# A nanobody against a Nif11 domain-containing protein

The target is a Nif11 domain-containing protein from Katanobacteria, possibly a single domain of it: MSDQNVQKLVTYITENSQYSLNQLESASLKAGYTAEEFNVAIEKIDKPSTESSALQNSDHETDTGLSKE

The starting binder is a 117-residue nanobody (VHH): QVQLQESGGGLVQAGGSLRLSCAASGSTDRIIRMGWYRQAPGKQRELVAVIRYASTEYADSVKGRFTISRDNAKNTVYLQMDSLRPEDTAVYYCNARVVYGTVLHYWGQGTQVTVSS

Predicted structure:
Amino acid sequence: MSDQNVQKLVTYITENSQYSLNQLESASLKAGYTAEEFNVAIEKIDKPSTESSALQNSDHETDTGLSKE
Amino acid sequence: QVQLQESGGGLVQAGGSLRLSCAASGSTDRIIRMGWYRQAPGKQRELVAVIRYASTEYADSVKGRFTISRDNAKNTVYLQMDSLRPEDTAVYYCNARVVYGTVLHYWGQGTQVTVSS
Repeated sequence: MSDQNVQKLVTYITENSQYSLNQLESASLKAGYTAEEFNVAIEKIDKPSTESSALQNSDHETDTGLSKE
Repeated sequence: QVQLQESGGGLVQAGGSLRLSCAASGSTDRIIRMGWYRQAPGKQRELVAVIRYASTEYADSVKGRFTISRDNAKNTVYLQMDSLRPEDTAVYYCNARVVYGTVLHYWGQGTQVTVSS
């Protein structure tokens, strides 16, 4: 499972609120994402990296290495 | 706008079972999580169980006794409560989280569960 793929799906879901989650899942599967990646993206939207309140600080996971594409 | 209607609460003896239902209506196609919370007299509201797209979580105090499930066709979430104890007595509230760019929260009005010894 690719963290980069999951993050792309998080953005896809949050930026396309005109569509249902079922529609976005179907489209993501056709684009080659897995159902597991979509499910993890949903979990990240519900539980962002800051949810572990004691440990999640101002450290943005700014991943400058994601530019592979 | 999401509306939540709880049902299934009532009086039950210790060791008994109840099944709560929470029907969601309105703009339900962006719900990412539904869950149950409870509030006992004199206590803060606490998480009981949540169901997301592919996962569930339970409070430690209810693991093995409560089961959350969902009927997507009805936009309804259930809480099967088995082996009930007097300490489970509380008002049970349904909650939904919805994503529209940001996460929004909706609550039901609650259903009373009373477990007698």

The site combines a hydrophobic patch with polar edges. Target helices supply L21, F38, I42 and I45, flanked by the acidic E43 and D46, while a target loop presents N16, S17, Y19 and S20. In the starting complex, the nanobody's CDR1 reaches both this loop and the helix carrying target D46, where CDR2 and CDR3 also make contact.

All structures and binding effects here are computed, and none has been measured. Numbering is sequential along each chain and follows no antibody scheme. Each mutant is compared with the parent sequence, meaning the best design up to that point.

## 1. V99M

Replacing V99 in the binder's CDR3 with methionine reduces predicted binding. Valine rests against target I45, whereas the mutant cannot be placed on the target with confidence. A longer, more flexible side chain may fit this spot poorly.

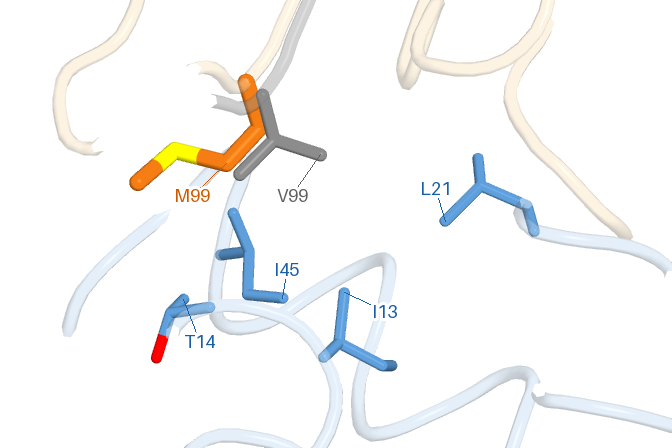
V99M, with the old side chain in gray, the new one in orange, and target I13, T14, L21 and I45 in blue. These views use one predicted model apiece and draw its polar contacts as dashes; some don't hold up in repeat predictions, and the text doesn't count them.

## 2. V99L

With leucine at the same position, the nanobody is less likely to bind, by the model. No reliable pose emerges to show what becomes of the contact with target I45. Leucine is hydrophobic too, so valine's compact, beta-branched shape is probably what matters.

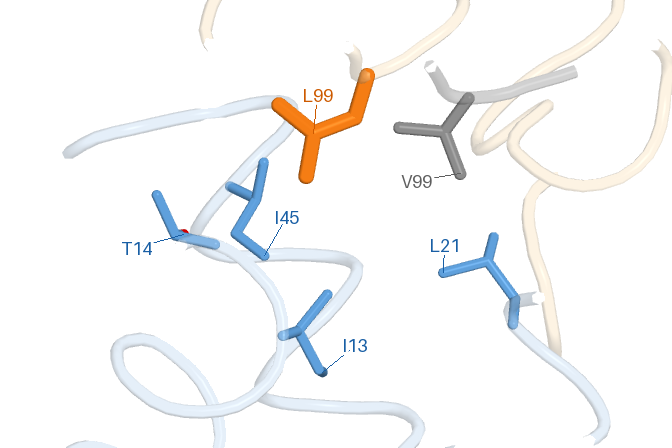
V99L beside target I13, T14, L21 and I45.

## 3. V103S

The predicted effect of V103S, further along CDR3, is negative. Valine only grazes target I45, and the serine mutant has no dependable placement. Losing some nonpolar surface could contribute, but so marginal a contact does not really explain the result.

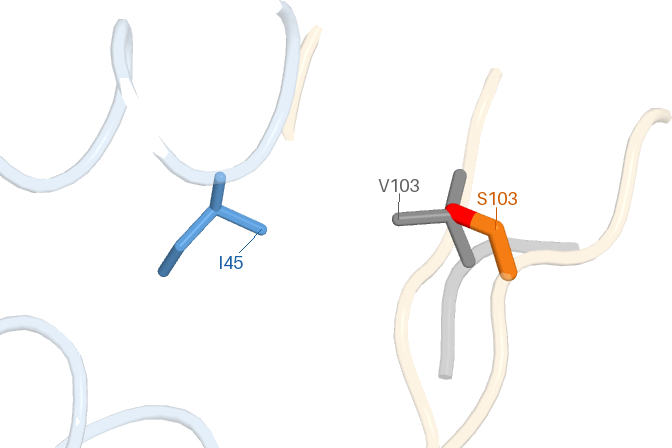
V103S near target I45.

## 4. R30Q

R30Q, in CDR1, is strongly disfavored by the calculation. The arginine hydrogen-bonds to the backbone of target I13, N16 and Y19 and lies against target S17, S20 and L21. With glutamine, the binding geometry is uncertain. A guanidinium group can donate to several backbone carbonyls at once, which the shorter, neutral amide presumably cannot match.

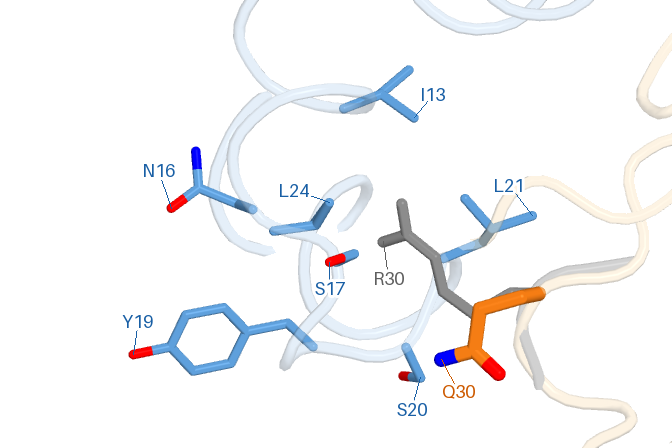
R30Q among target I13, N16, S17, Y19, S20, L21 and L24.

## 5. Y53F

Predicted binding is essentially unchanged by Y53F in CDR2, and the tyrosine stays. It contacts target L21 and F38, while phenylalanine, in a shifted pose, keeps only L21. The hydroxyl appears to add little.

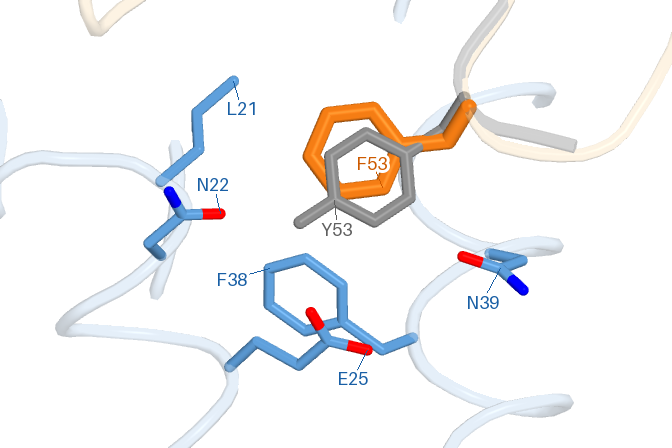
Y53F with target L21, N22, E25, F38 and N39.

## 6. R97K

The CDR3 replacement R97K has a roughly neutral predicted effect and is not carried forward. Arginine forms a salt bridge with target D46 and a hydrogen bond to its backbone. Lysine reproduces both as the pose adjusts, and also packs against that aspartate. Either long, positive side chain seems to serve.

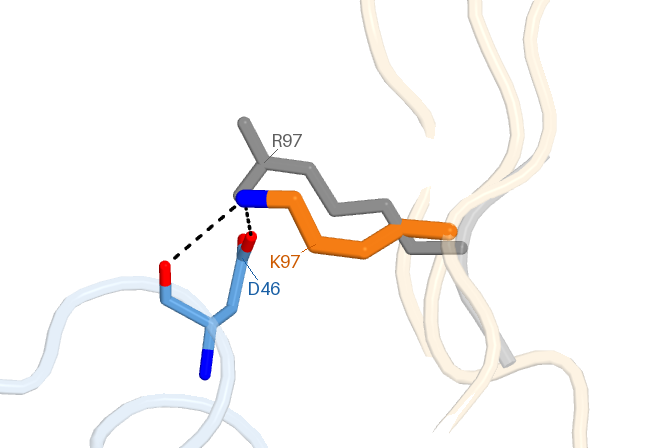
R97K next to target D46.

## 7. Y53W

Predicted affinity rises with Y53W in CDR2, and this mutant becomes the parent sequence. Tryptophan retains tyrosine's contacts with target L21 and F38, extends to target N22, E25 and I42, and hydrogen-bonds to E25. The nanobody also resettles, bringing its V103 against target I45.

Since phenylalanine makes little difference here, the gain plausibly comes from what indole adds: a broader face for the hydrophobic patch and an NH donor for its acidic rim.

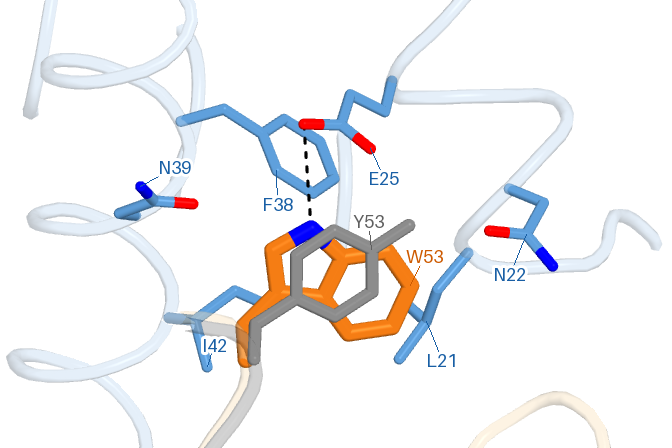
Y53W with target L21, N22, E25, F38, N39 and I42.

## 8. R52N

R52N, at the neighboring CDR2 position, lowers predicted affinity. Arginine forms a salt bridge with target D46 and lies against target K47 despite their like charges. Asparagine makes no consistent contact. As the pose moves, binder I32 loses target I45, and binder W53 loses its packing with target N22 and its hydrogen bond to E25. These losses apparently outweigh any relief of charge repulsion.

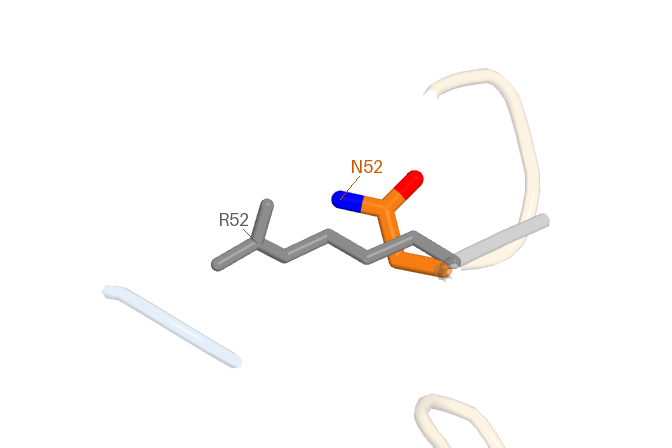
R52N, with no target residue close enough to be drawn.

## 9. R30N

Asparagine in place of CDR1 R30 makes the nanobody far less likely to bind, by the model. In the altered pose it hydrogen-bonds only to the backbone of target Y19. Arginine's bonds to target I13 and N16 are gone, along with its packing against S17 and L21. As with glutamine, an amide seems unable to engage the whole loop.

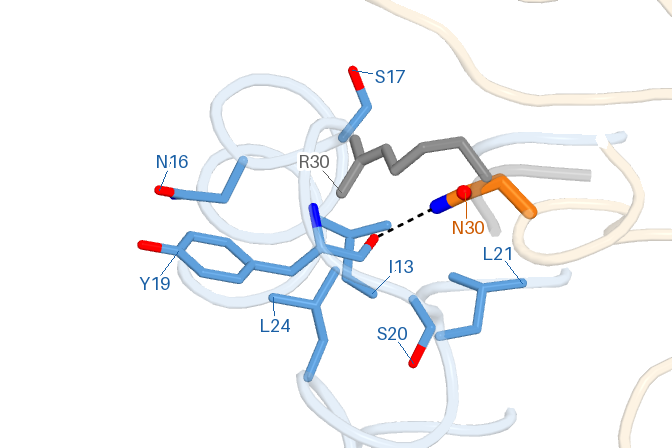
R30N among target I13, N16, S17, Y19, S20, L21 and L24.

## 10. I32V

Predicted affinity falls sharply with I32V in CDR1. Isoleucine spans target I42, I45 and D46, but valine reaches only I42. The pose shifts, binder W53 trades its hydrogen bond to target E25 for one to target N39, and the backbone bond from binder G101 to target S17 disappears. Removing a single methylene thus appears to disturb the seating of the other CDRs too.

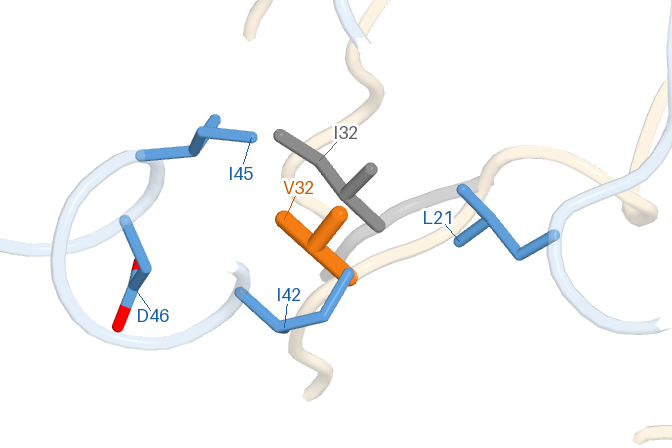
I32V facing target L21, I42, I45 and D46.

## 11. R30T

Threonine at CDR1 position 30 has a strongly negative predicted effect. The mutant yields no trustworthy pose. This short, branched side chain probably cannot reach across the backbone of target I13, N16 and Y19 as arginine does, an interpretation that agrees with both amide replacements.

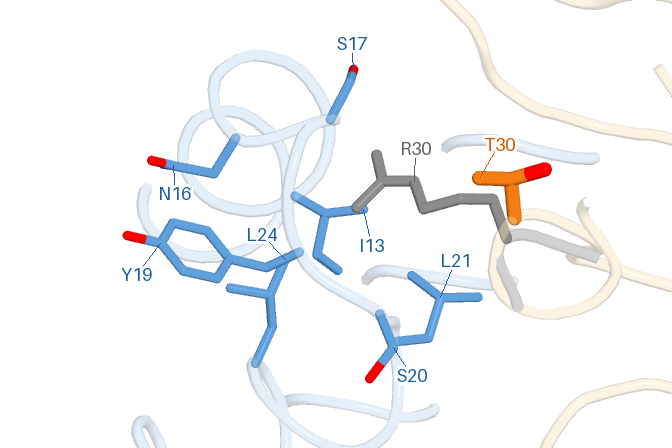
R30T with target I13, N16, S17, Y19, S20, L21 and L24.

## 12. S55N

S55N in CDR2 leaves predicted binding about where it is, so the parent sequence stands. The pose moves, but asparagine hydrogen-bonds to target E43 just as serine does. The two polar side chains look interchangeable here.

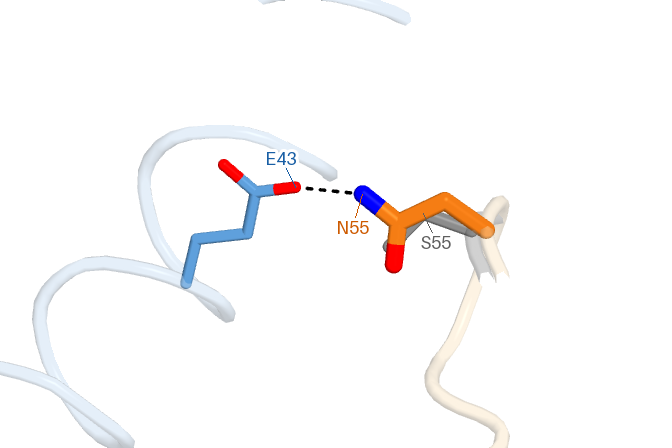
S55N beside target E43.

## 13. V99W

The calculation heavily disfavors V99W in CDR3. Where valine sits against target I45, tryptophan leaves the complex without a well-defined arrangement. Crowding is the likely reason, given that methionine and leucine, also larger than valine, reduce predicted binding in the starting design.

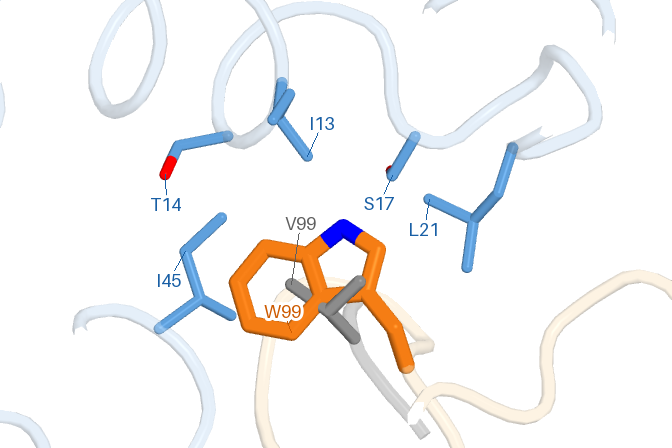
V99W with target I13, T14, S17, L21 and I45.

## 14. Y100F

The calculation is largely indifferent to Y100F in CDR3, and the replacement is not kept. Although the pose changes, either ring merely brushes target S17, which suggests that the hydroxyl has little to do in this parent sequence.

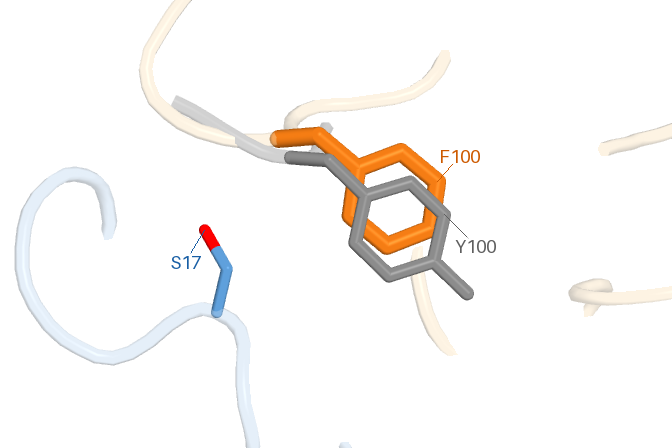
Y100F near target S17.

## 15. S55G

S55G in CDR2 is favored by the calculation and joins Y53W in the parent sequence. Serine's hydrogen bond to target E43 is lost, and glycine makes no persistent contact of its own. In the new pose, however, binder R52 gains a salt bridge with target E43, while binder I32 and W53 give up packing against target I45 and N22, respectively.

Removing the side chain may give the arginine room, or let the loop bend, so that a charged pair replaces a neutral hydrogen bond. That would fit the lack of change with asparagine, which keeps the original kind of bond.

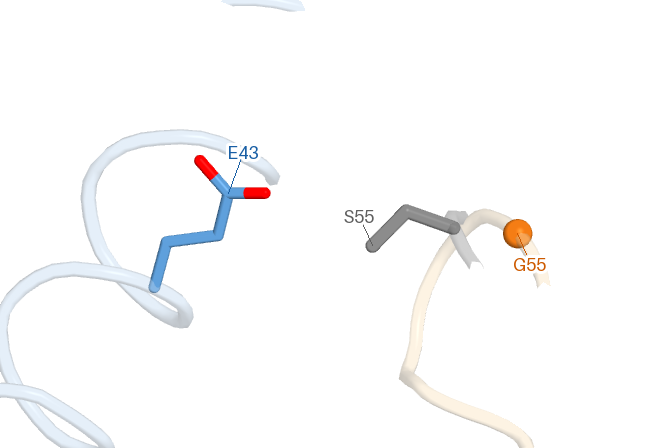
S55G beside target E43.

## 16. I32Y

Predicted binding is improved by I32Y in CDR1, which is carried forward. Tyrosine preserves isoleucine's packing against target I42 and D46 and adds a hydrogen bond to D46. With the accompanying shift, binder R97 packs against target D46 and binder Y100 against target S17, although binder G101 loses its backbone bond to S17.

Taken with the valine mutant, this suggests that the position benefits from reach. Tyrosine offers a ring for the nonpolar surface and a hydroxyl suited to the adjacent aspartate.

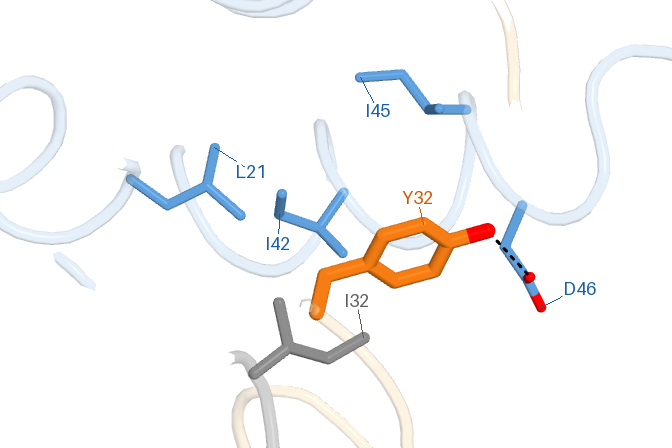
I32Y facing target L21, I42, I45 and D46.

## The resulting design

The best design is I32Y/Y53W/S55G. By the model, it is far more likely to bind than the starting nanobody, and its interface is predicted with confidence.

Its sequence is: QVQLQESGGGLVQAGGSLRLSCAASGSTDRIYRMGWYRQAPGKQRELVAVIRWAGTEYADSVKGRFTISRDNAKNTVYLQMDSLRPEDTAVYYCNARVVYGTVLHYWGQGTQVTVSS

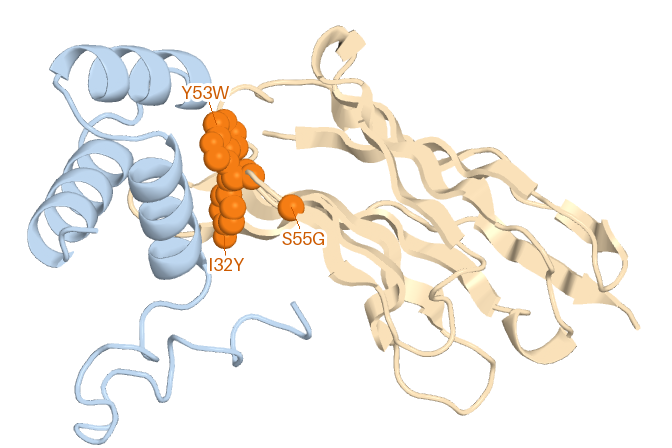
The whole final complex, with the target in pale blue, the binder in pale orange, and the I32Y/Y53W/S55G replacements as orange spheres.

## What this target wants from a binder

At the target loop, the predictions favor arginine at binder position 30, donating hydrogen bonds to the backbone of target I13, N16 and Y19. Next to it, binder D29 pairs backbone to backbone with target L21, though no mutant tests that position.

Over the hydrophobic patch, the preferred size depends on the position. Binder position 53 does best with tryptophan, which covers target L21, F38 and I42 and hydrogen-bonds to target E25. Binder position 99 does best with compact valine, which in the final complex nestles among target I13, L21 and I45. Valine is also preferred to serine at binder position 103.

Along the acidic edge, the calculation favors positive charges and hydrogen-bond donors. Binder R33 and R97 form salt bridges with target D46, binder Y32 hydrogen-bonds to it, and binder R52 pairs with target E43. Lysine is tolerated at binder position 97 in the starting design, and glycine is favored at 55, perhaps because it makes way for R52.

The binder changes to avoid, according to the predictions, are shorter neutral residues at 30 or 52, a smaller side chain at 32, added bulk at 99 and serine at 103.